Walking a nanobody across the surface of ribosomal protein uL22

The target is bacterial large ribosomal subunit protein uL22: METVSKAIIKYVRISPRKARLVADMVRGMEVFTAVQILRNTNKKGARIVEKAILSAAANARNKESNLDVDNLIISKIFVDVGPTKVWKRFRAGTMGRVFRFRRHHAHLSVFLSKT
The starting binder is a nanobody: QVQLVESGGGLVQAGGSLRLSCAASGRVPILIAMGWFRQAQGKEREFVATIDILEGITYYTNSVKGRFTISRDDATNTVYLQMNSLKPEDTAIYYCAAIGPAPGPDPRDPNDFDYWGQGTQVTVSS

Co-folded model of the target and the binder:
């Protein structure tokens, strides 16, 4: 398979486990089939994965303007854990508490290939 | 090839209502938005309304806000334009149009629409 395009959606506010469940549903599918399944899936992850697939399809069409992107294959799709970043500091000038808040982010990567 | 087929046009008196329908048939590709443009005699095609398929966000030209409502049936790839309080200025050929996957399309720009219907005449008499 020849890779045509990719898309990476960083800092998605979804747990990586939930994102991977949806990504697993569509791995190896034609773009058309995957989008139809995701549009009929009532999960936050489905909207996110669909958006990433459509972004990769748009990138493919940008490279090859007459390409039929519906027939491309989702050759790779995976989810990485994004960095946990935000610290909250407590009130200035007092012996206060430091509260640590971890915000889980996923990075979703989608690769489209010709058959 | 996808075919966009408009229906619901016709003759109506000012203040009346019409509901346009646009069905996508044939080999329907992935669409990310569908909408309506119109062309009055002697004028350029102008934006009327568009709906984004993923999030359902709607866009309207200023002259139709509050009078026209765009909606979509997800199950049938059909988009509707409910046109209320019609004015003679709304007389035009109304075209259904759709956008396929593309980087950053403008839902108001006819040049960003990949697929077009044949149009349906709407005539509003005074």
């Amino acid at each position: 398979m020849e890779t045509v395009s990719k898309a990476i959606i960083k800092y998605v506010r979804i747990s990586p486990r939930k994102a991977r469940l949806v990504a697993d549903m569509v791995r190896g599918m034609e773009v058309f089939t995957a989008v139809q399944i995701l549009r009929n899936t009532n999960k936050k992850g489905a909207r996110i994965v669909e958006k990433a697939i459509l972004s990769a399809a748009a990138n493919a069409r940008n490279k090859e303007s007459n390409l039929d992107v519906d027939n491309l294959i989702i050759s790779k799709i995976f989810v990485d854990v994004g960095p946990t970043k935000v610290w909250k500091r407590f009130r200035a000038g007092t012996m206060g508490r430091v509260f640590r808040f971890r915000r889980h982010h996923a990075h979703l990567s989608v690769f489209l290939s010709k058959t | 090839q996808v075919q966009l087929v408009e229906s619901g046009g016709g003759l109506v008196q000012a203040g009346g209502s019409l509901r346009l329908s646009c069905a996508a048939s044939g080999r329907v590709p992935i669409l990310i938005a569908m909408g309506w443009f119109r062309q009055a005699q002697g004028k350029e095609r102008e934006f009327v309304a568009t709906i984004d398929i993923l999030e359902g966000i709607t866009y309207y030209t200023n002259s139709v806000k509050g009078r026209f409502t765009i909606s979509r049936d997800d199950a049938t790839n059909t988009v509707y334009l409910q046109m209320n309080s019609l004015k003679p200025e709304d007389t035009a050929i109304y075209y259904c149009a759709a956008i396929g996957p593309a980087p950053g399309p403008d839902p108001r720009d006819p040049n960003d629409f990949d697929y077009w219907g044949q149009g349906t005449q709407v005539t509003v008499s005074s």
Both the complexes and the binding outcomes described here were computed, not measured; residues are numbered sequentially along each chain as shown.

The first round put glutamate in place of Leu31 and valine in place of Pro103. The predicted change in binding was a large decrease, so the starting design remained the parent. In the parent, Leu31, in CDR1, gave a backbone hydrogen bond to target Arg39, while Pro103, in CDR3, packed against target Ala58 and Asn62. The variant had no reliably placed interface. A charged group replacing an oily one at position 31 may have contributed, but the two mutations cannot be separated.

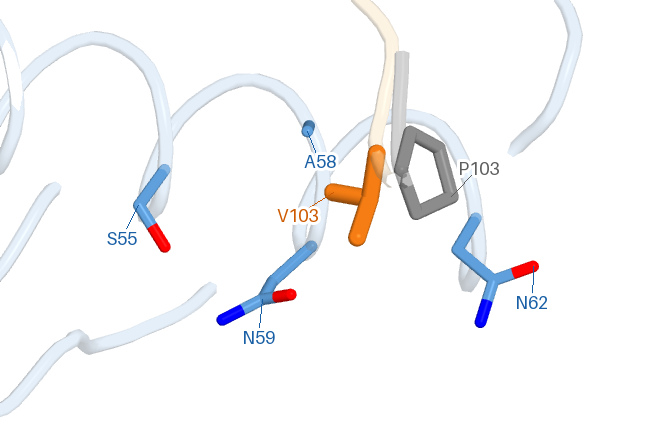
Valine in place of Pro103, laid onto the parent's pose, with the old side chain gray, the new one orange and target residues, including Ala58 and Asn62, blue. These views use one predicted model apiece and draw its polar contacts as dashes; the text goes by what most predictions agree on, which may be fewer bonds.

The next round made three CDR3 mutations: tyrosine in place of Ala102, Pro103 and Asp114. Binding was predicted to be far worse than that of the parent, which was kept. Ala102 had only grazed target Ala58 and Arg61, Pro103 had packed on Ala58 and Asn62, and Asp114 had formed a salt bridge with Arg61. The model gave no dependable position for the new side chains. One likely cost is the lost charge pair, since tyrosine has no negative charge to offer Arg61.

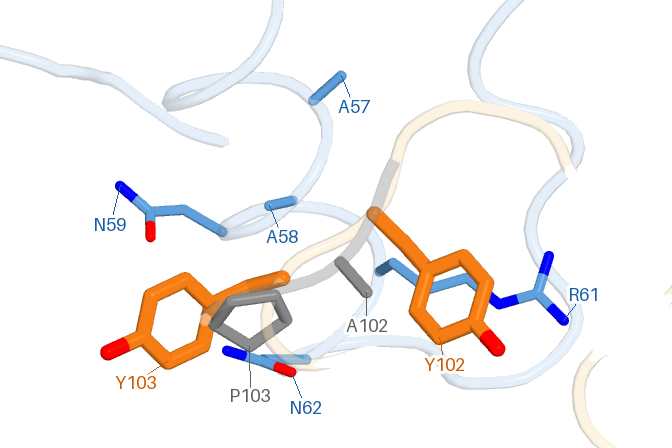
Tyrosine in place of Ala102 and Pro103, near target Ala58, Arg61 and Asn62.

Round three combined phenylalanine in place of Val28, tyrosine in place of Leu54 and tyrosine in place of Asp114. With these mutations the binder was expected to bind the target far less strongly, and the parent stood. Val28, in CDR1, had made slight contact with target Phe32; Leu54, in CDR2, had packed on Glu50 and Lys51; Asp114 had paired with Arg61. None of the replacements could be placed with confidence. Losing the charge at position 114 is again a plausible contributor, though not an isolated one.

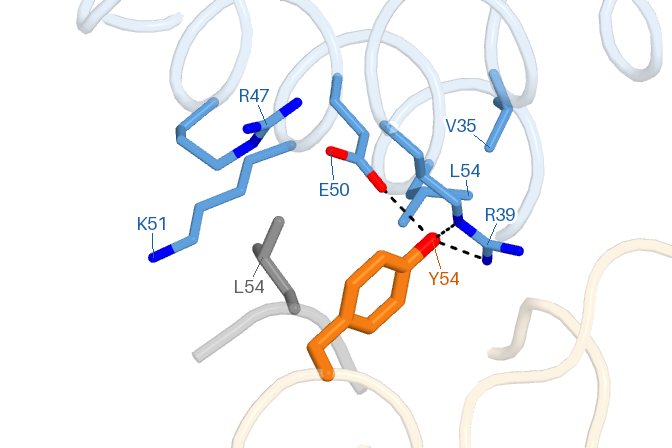
Tyrosine in place of Leu54, near target Glu50, Lys51 and Leu54.

Round four placed methionine in place of Ile30 and tyrosine in place of Gly100. Recognition of the target was predicted to be poorer than in the parent, so neither mutation was carried forward. Ile30, in CDR1, had packed among target Val31, Phe32, Val35 and Asp70, with a backbone hydrogen bond to Asp70. Gly100, in CDR3, had only touched Arg61 lightly. The variant's contacts were too uncertain to read. Methionine is oily too, but its longer, more flexible chain may fill the space at position 30 less well.

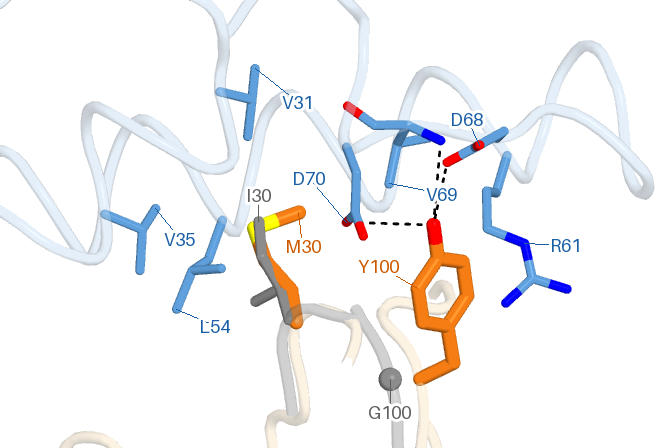
Methionine in place of Ile30 and tyrosine in place of Gly100, near target Val31, Val35, Arg61 and Asp70.

Round five brought valine in place of Ile53, leucine in place of Gly100 and leucine in place of Pro101. Interaction with the target was predicted to be strongly disfavoured, leaving the parent unchanged. Ile53, in CDR2, had brushed target Arg39, and Gly100 had brushed Arg61. Pro101 had done more, packing on Ala57 and Val69 and giving a backbone hydrogen bond to Arg61. No trustworthy arrangement replaced these contacts. Exchanging rigid proline for flexible leucine may have disturbed that stretch of CDR3.

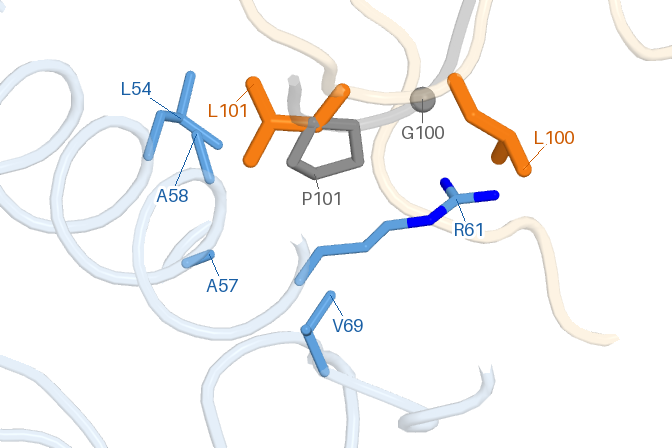
Leucine in place of Gly100 and Pro101, near target Ala57, Arg61 and Val69.

Round six introduced serine in place of Leu54 and arginine in place of Gly100. The pair was computed to stabilize the complex by a wide margin, and this variant became the new parent. Leu54 had packed on target Glu50 and Lys51; Ser54 instead hydrogen-bonded to Glu50. Arg100 packed on target Arg61 despite the like charges, and Pro101 gained packing on Ala58. A small polar side chain plausibly suits the charged surface near position 54 better than an oily one, but the gain belongs to the pair.

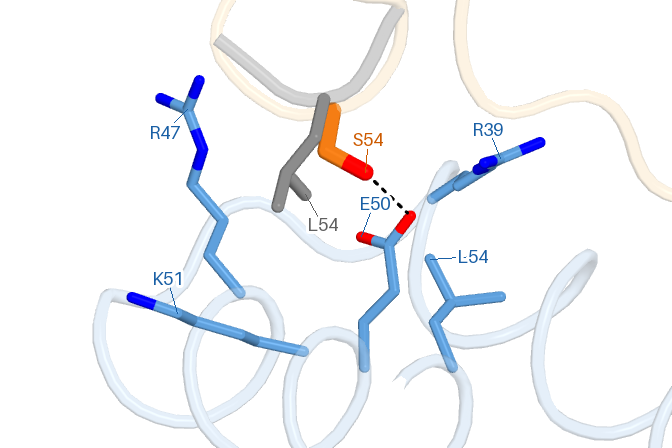
Serine in place of Leu54, near target Arg39, Glu50 and Lys51.

Round seven tested valine in place of Ile30, glutamate in place of Leu31 and aspartate in place of Ile53. The predicted change in binding was a large decrease, and the parent stayed. Ile30 had kept its packing and backbone hydrogen bond to target Asp70, Leu31 its backbone hydrogen bond to Arg39, and Ile53 now packed on Arg39. The variant's interface was not resolved with confidence. Acidic groups near a target arginine might look attractive, so simple charge matching does not explain this result.

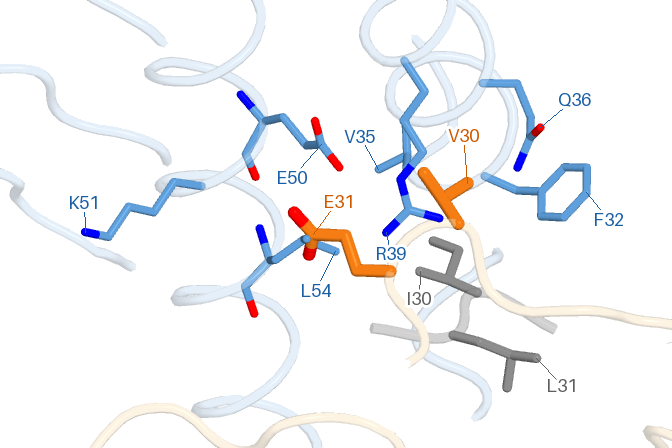
Valine in place of Ile30 and glutamate in place of Leu31, laid onto the parent's pose, near target Phe32, Val35 and Arg39.

Round eight used leucine in place of Ile53, tyrosine in place of Glu55 and phenylalanine in place of Asp114. Binding was predicted to be far worse than that of the parent, which was retained. Leu53 only grazed target Arg39, where Ile53 had packed. Tyr55, in CDR2, picked up packing on Arg47, where Glu55 had made no steady contact. Phe114 lost the salt bridge with Arg61, and Pro101 lost its packing on Ala58. The new aromatic contact probably could not repay the missing charge pair.

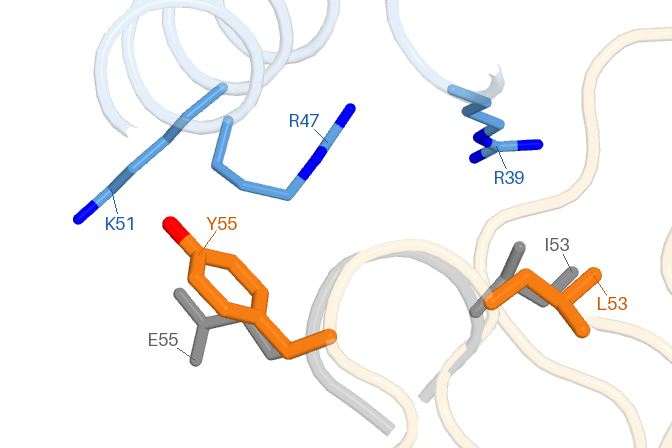
Leucine in place of Ile53 and tyrosine in place of Glu55, near target Arg39 and Arg47.

Round nine combined serine in place of Ile57, leucine in place of Ala102 and asparagine in place of Asp109. The binder was expected to bind the target more strongly, so all three mutations passed into the new parent. Position 57, in CDR2, and position 109, in CDR3, had no steady target contact before or after. Leu102 still only skimmed target Ala58 and Arg61. Pro103 gained packing on Asn62, but these modest differences do not really explain the improvement.

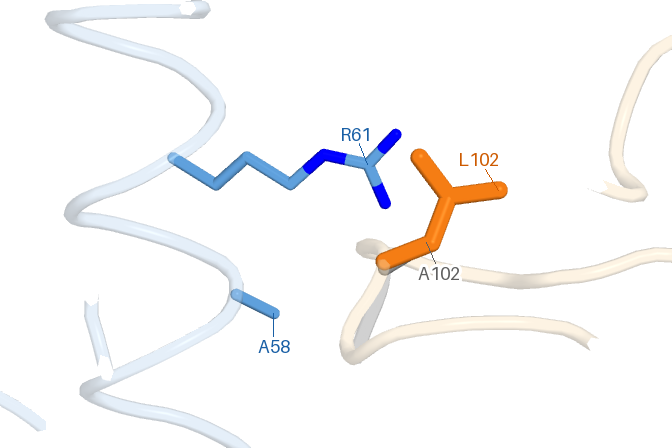
Leucine in place of Ala102, near target Ala58 and Arg61.

Round ten made valine in place of Ile30, alanine in place of Ser54 and asparagine in place of Asp114. Recognition of the target was predicted to be much poorer than in the parent, which stayed in place. Val30 kept its packing and backbone hydrogen bond to target Asp70, and also reached Leu54. Ala54, however, lost hydrogen bonds to Arg39 and Glu50, and Asn114 lost the salt bridge with Arg61. The whole pose shifted, costing Phe31's predecessor, Leu31, its backbone hydrogen bond to Arg39. Loss of polar and charged partners is the likeliest reason.

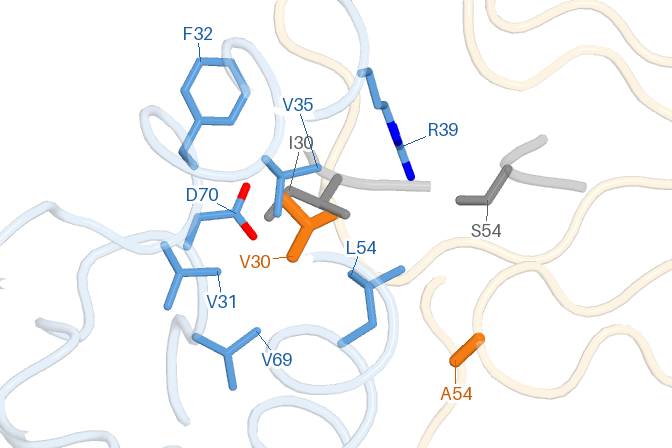
Valine in place of Ile30 and alanine in place of Ser54, near target Val31, Phe32, Arg39 and Asp70.

Round eleven put isoleucine in place of Val28, phenylalanine in place of Leu31 and leucine in place of Ile99. Interaction with the target was predicted to be favoured over the parent's, and the variant became the new parent. Yet the listed contacts were the same: Ile28 still brushed target Phe32, Phe31 kept the backbone hydrogen bond to Arg39, and Leu99, in CDR3, had no steady contact. The contacts therefore leave the gain unexplained.

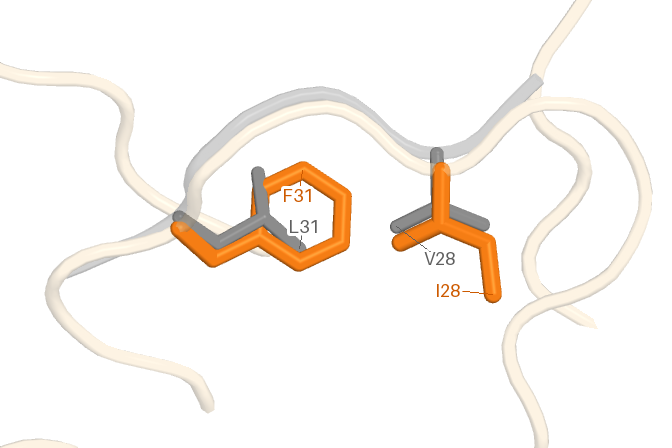
Isoleucine in place of Val28 and phenylalanine in place of Leu31, with no target residue close enough to be drawn.

Round twelve tried threonine in place of Ser54 and glycine in place of Arg100. The pair was computed to destabilize the complex, and the parent was kept. Thr54 held the hydrogen bond to target Glu50 and packed on Glu50 and Lys51, but lost Arg39. Arg100 had by now formed salt bridges with Asp68 and Asp70; Gly100 merely touched Arg61. Glu55 gained a salt bridge with Lys51. Removing the positive charge facing two aspartates is a reasonable explanation.

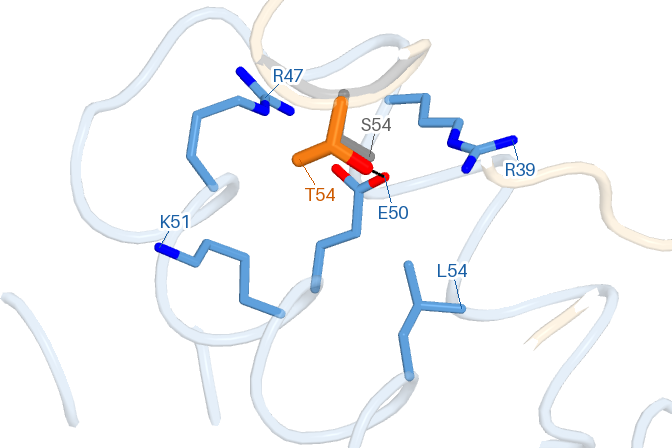
Threonine in place of Ser54, near target Arg39, Glu50 and Lys51.

Round thirteen changed two CDR1 neighbours: tyrosine in place of Phe31 and phenylalanine in place of Ile32. The predicted change in binding was a large decrease, so the parent held. Phe31 had given its backbone hydrogen bond to target Arg39, and Ile32 had packed on Leu54. Neither new side chain was placed reliably. The bulkier ring at position 32 may have fitted poorly against Leu54, though the added hydroxyl at position 31 could also matter.

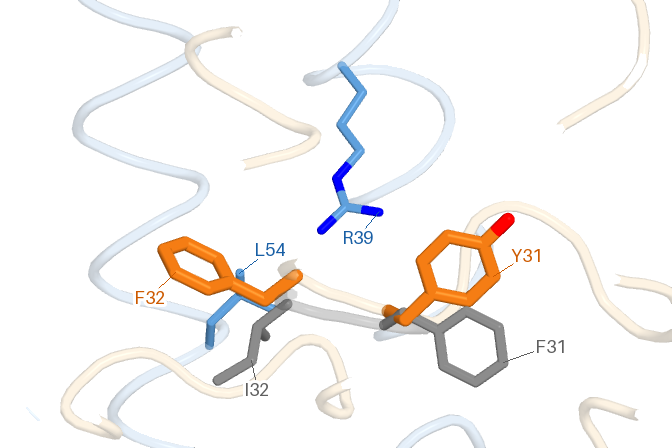
Tyrosine in place of Phe31 and phenylalanine in place of Ile32, near target Arg39 and Leu54.

Round fourteen made threonine in place of Ile32, isoleucine in place of Ser54 and lysine in place of Arg100. Binding was predicted to be far worse than that of the parent, which was unchanged. Thr32 scarcely met target Leu54. Ile54 packed on Lys51 and Leu54 but gave up the hydrogen bonds to Arg39 and Glu50. Lys100 made a backbone hydrogen bond to Arg61 but lost the salt bridges with Asp68 and Asp70. The exchange of polar contacts for oily ones at position 54 probably hurt.

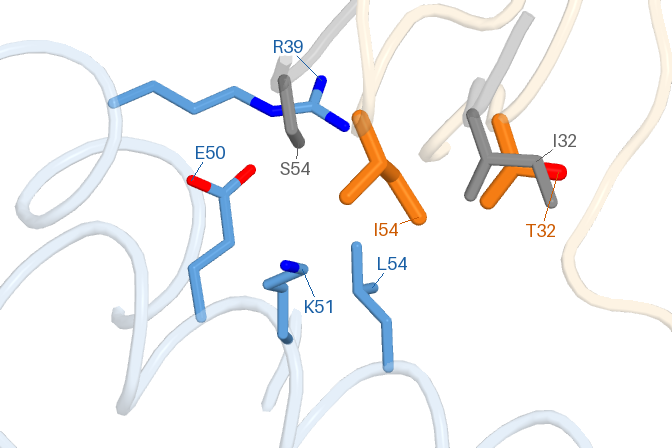
Threonine in place of Ile32 and isoleucine in place of Ser54, near target Arg39, Glu50, Lys51 and Leu54.

Round fifteen set serine in place of Phe31, phenylalanine in place of Ser54 and methionine in place of Leu102. With these mutations the binder was expected to bind the target far less strongly, and the parent remained. Phe31 had supplied the backbone hydrogen bond to target Arg39, Ser54 the hydrogen bonds to Arg39 and Glu50, and Leu102 only light contact with Ala58 and Arg61. The variant's interface could not be trusted in detail. Phenylalanine's side chain cannot hydrogen-bond as serine's does, a likely loss at position 54.

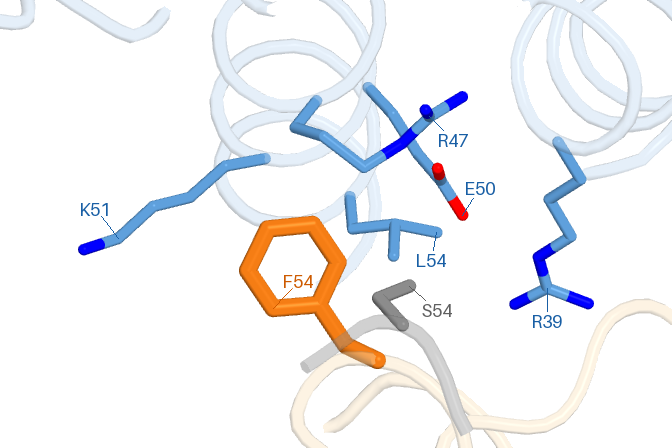
Phenylalanine in place of Ser54, near target Arg39, Glu50 and Lys51.

Round sixteen placed leucine in place of Ile30, arginine in place of Pro101 and lysine in place of Leu102. Recognition of the target was predicted to be much poorer than in the parent, and none of the three was adopted. Ile30 had held its packing and backbone hydrogen bond to target Asp70; Pro101 had packed on Ala57 and Ala58, with a backbone hydrogen bond to Arg61; Leu102 had touched Ala58 and Arg61. No replacement was confidently positioned. Two added positive charges near Arg61 may have been unwelcome.

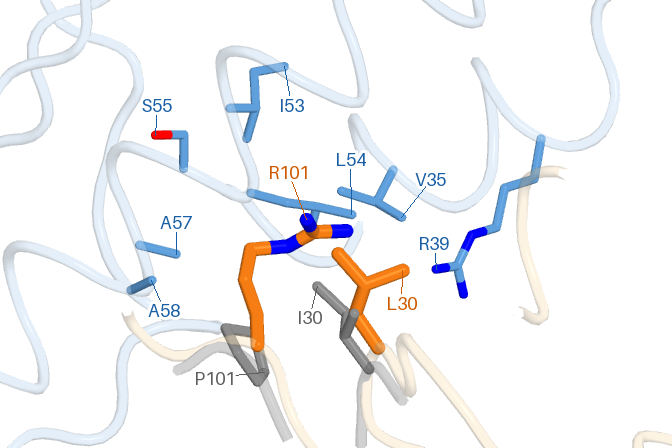
Leucine in place of Ile30 and arginine in place of Pro101, laid onto the parent's pose, near target Val35, Ala57 and Ala58.

The best design overall was the parent established in round eleven, predicted to bind far better than the starting nanobody: QVQLVESGGGLVQAGGSLRLSCAASGRIPIFIAMGWFRQAQGKEREFVATIDISEGSTYYTNSVKGRFTISRDDATNTVYLQMNSLKPEDTAIYYCAALRPLPGPDPRNPNDFDYWGQGTQVTVSS

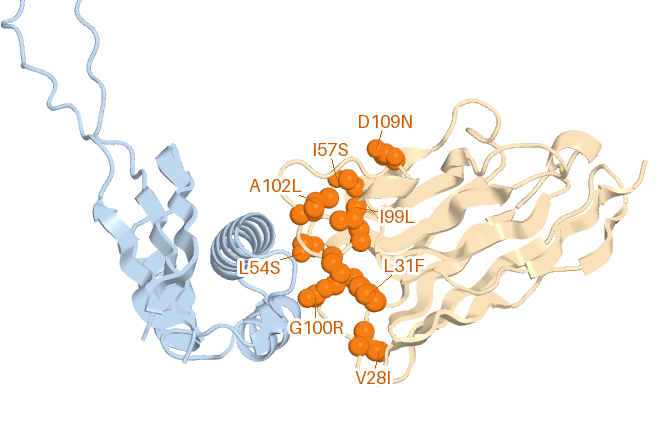
The whole final complex, with the target pale blue, the binder pale orange and the side chains that differ from the start shown as orange spheres.

What does this target want from a binder? The predictions favor an oily CDR1, with isoleucine at position 30 against target Val31, Phe32 and Val35, and isoleucine at position 32 against Leu54. Methionine, valine and leucine at position 30 all appeared in losing combinations, as did phenylalanine and threonine at position 32. Phenylalanine at position 31 came with a gain, while glutamate, tyrosine and serine there came with losses.

In CDR2, the predictions favor a small polar side chain at position 54, where serine can hydrogen-bond to target Arg39 and Glu50. Tyrosine, alanine, isoleucine and phenylalanine all fell in losing sets; threonine did too, but alongside the loss of Arg100. Isoleucine at position 53 is also best left alone.

In CDR3, they favor arginine at position 100 facing target Asp68 and Asp70, prolines at positions 101 and 103 against the Ala57, Ala58 and Asn62 surface, and aspartate at position 114 paired with Arg61. Every variant without that aspartate was predicted to be far worse. Things to avoid are uncharged replacements at position 114, bulky oily groups at position 54 and extra positive charge beside Arg61 at positions 101 and 102. Because every round changed at least two residues, these are well-supported suspicions, not isolated effects, and the gains from positions with little or no target contact remain unexplained.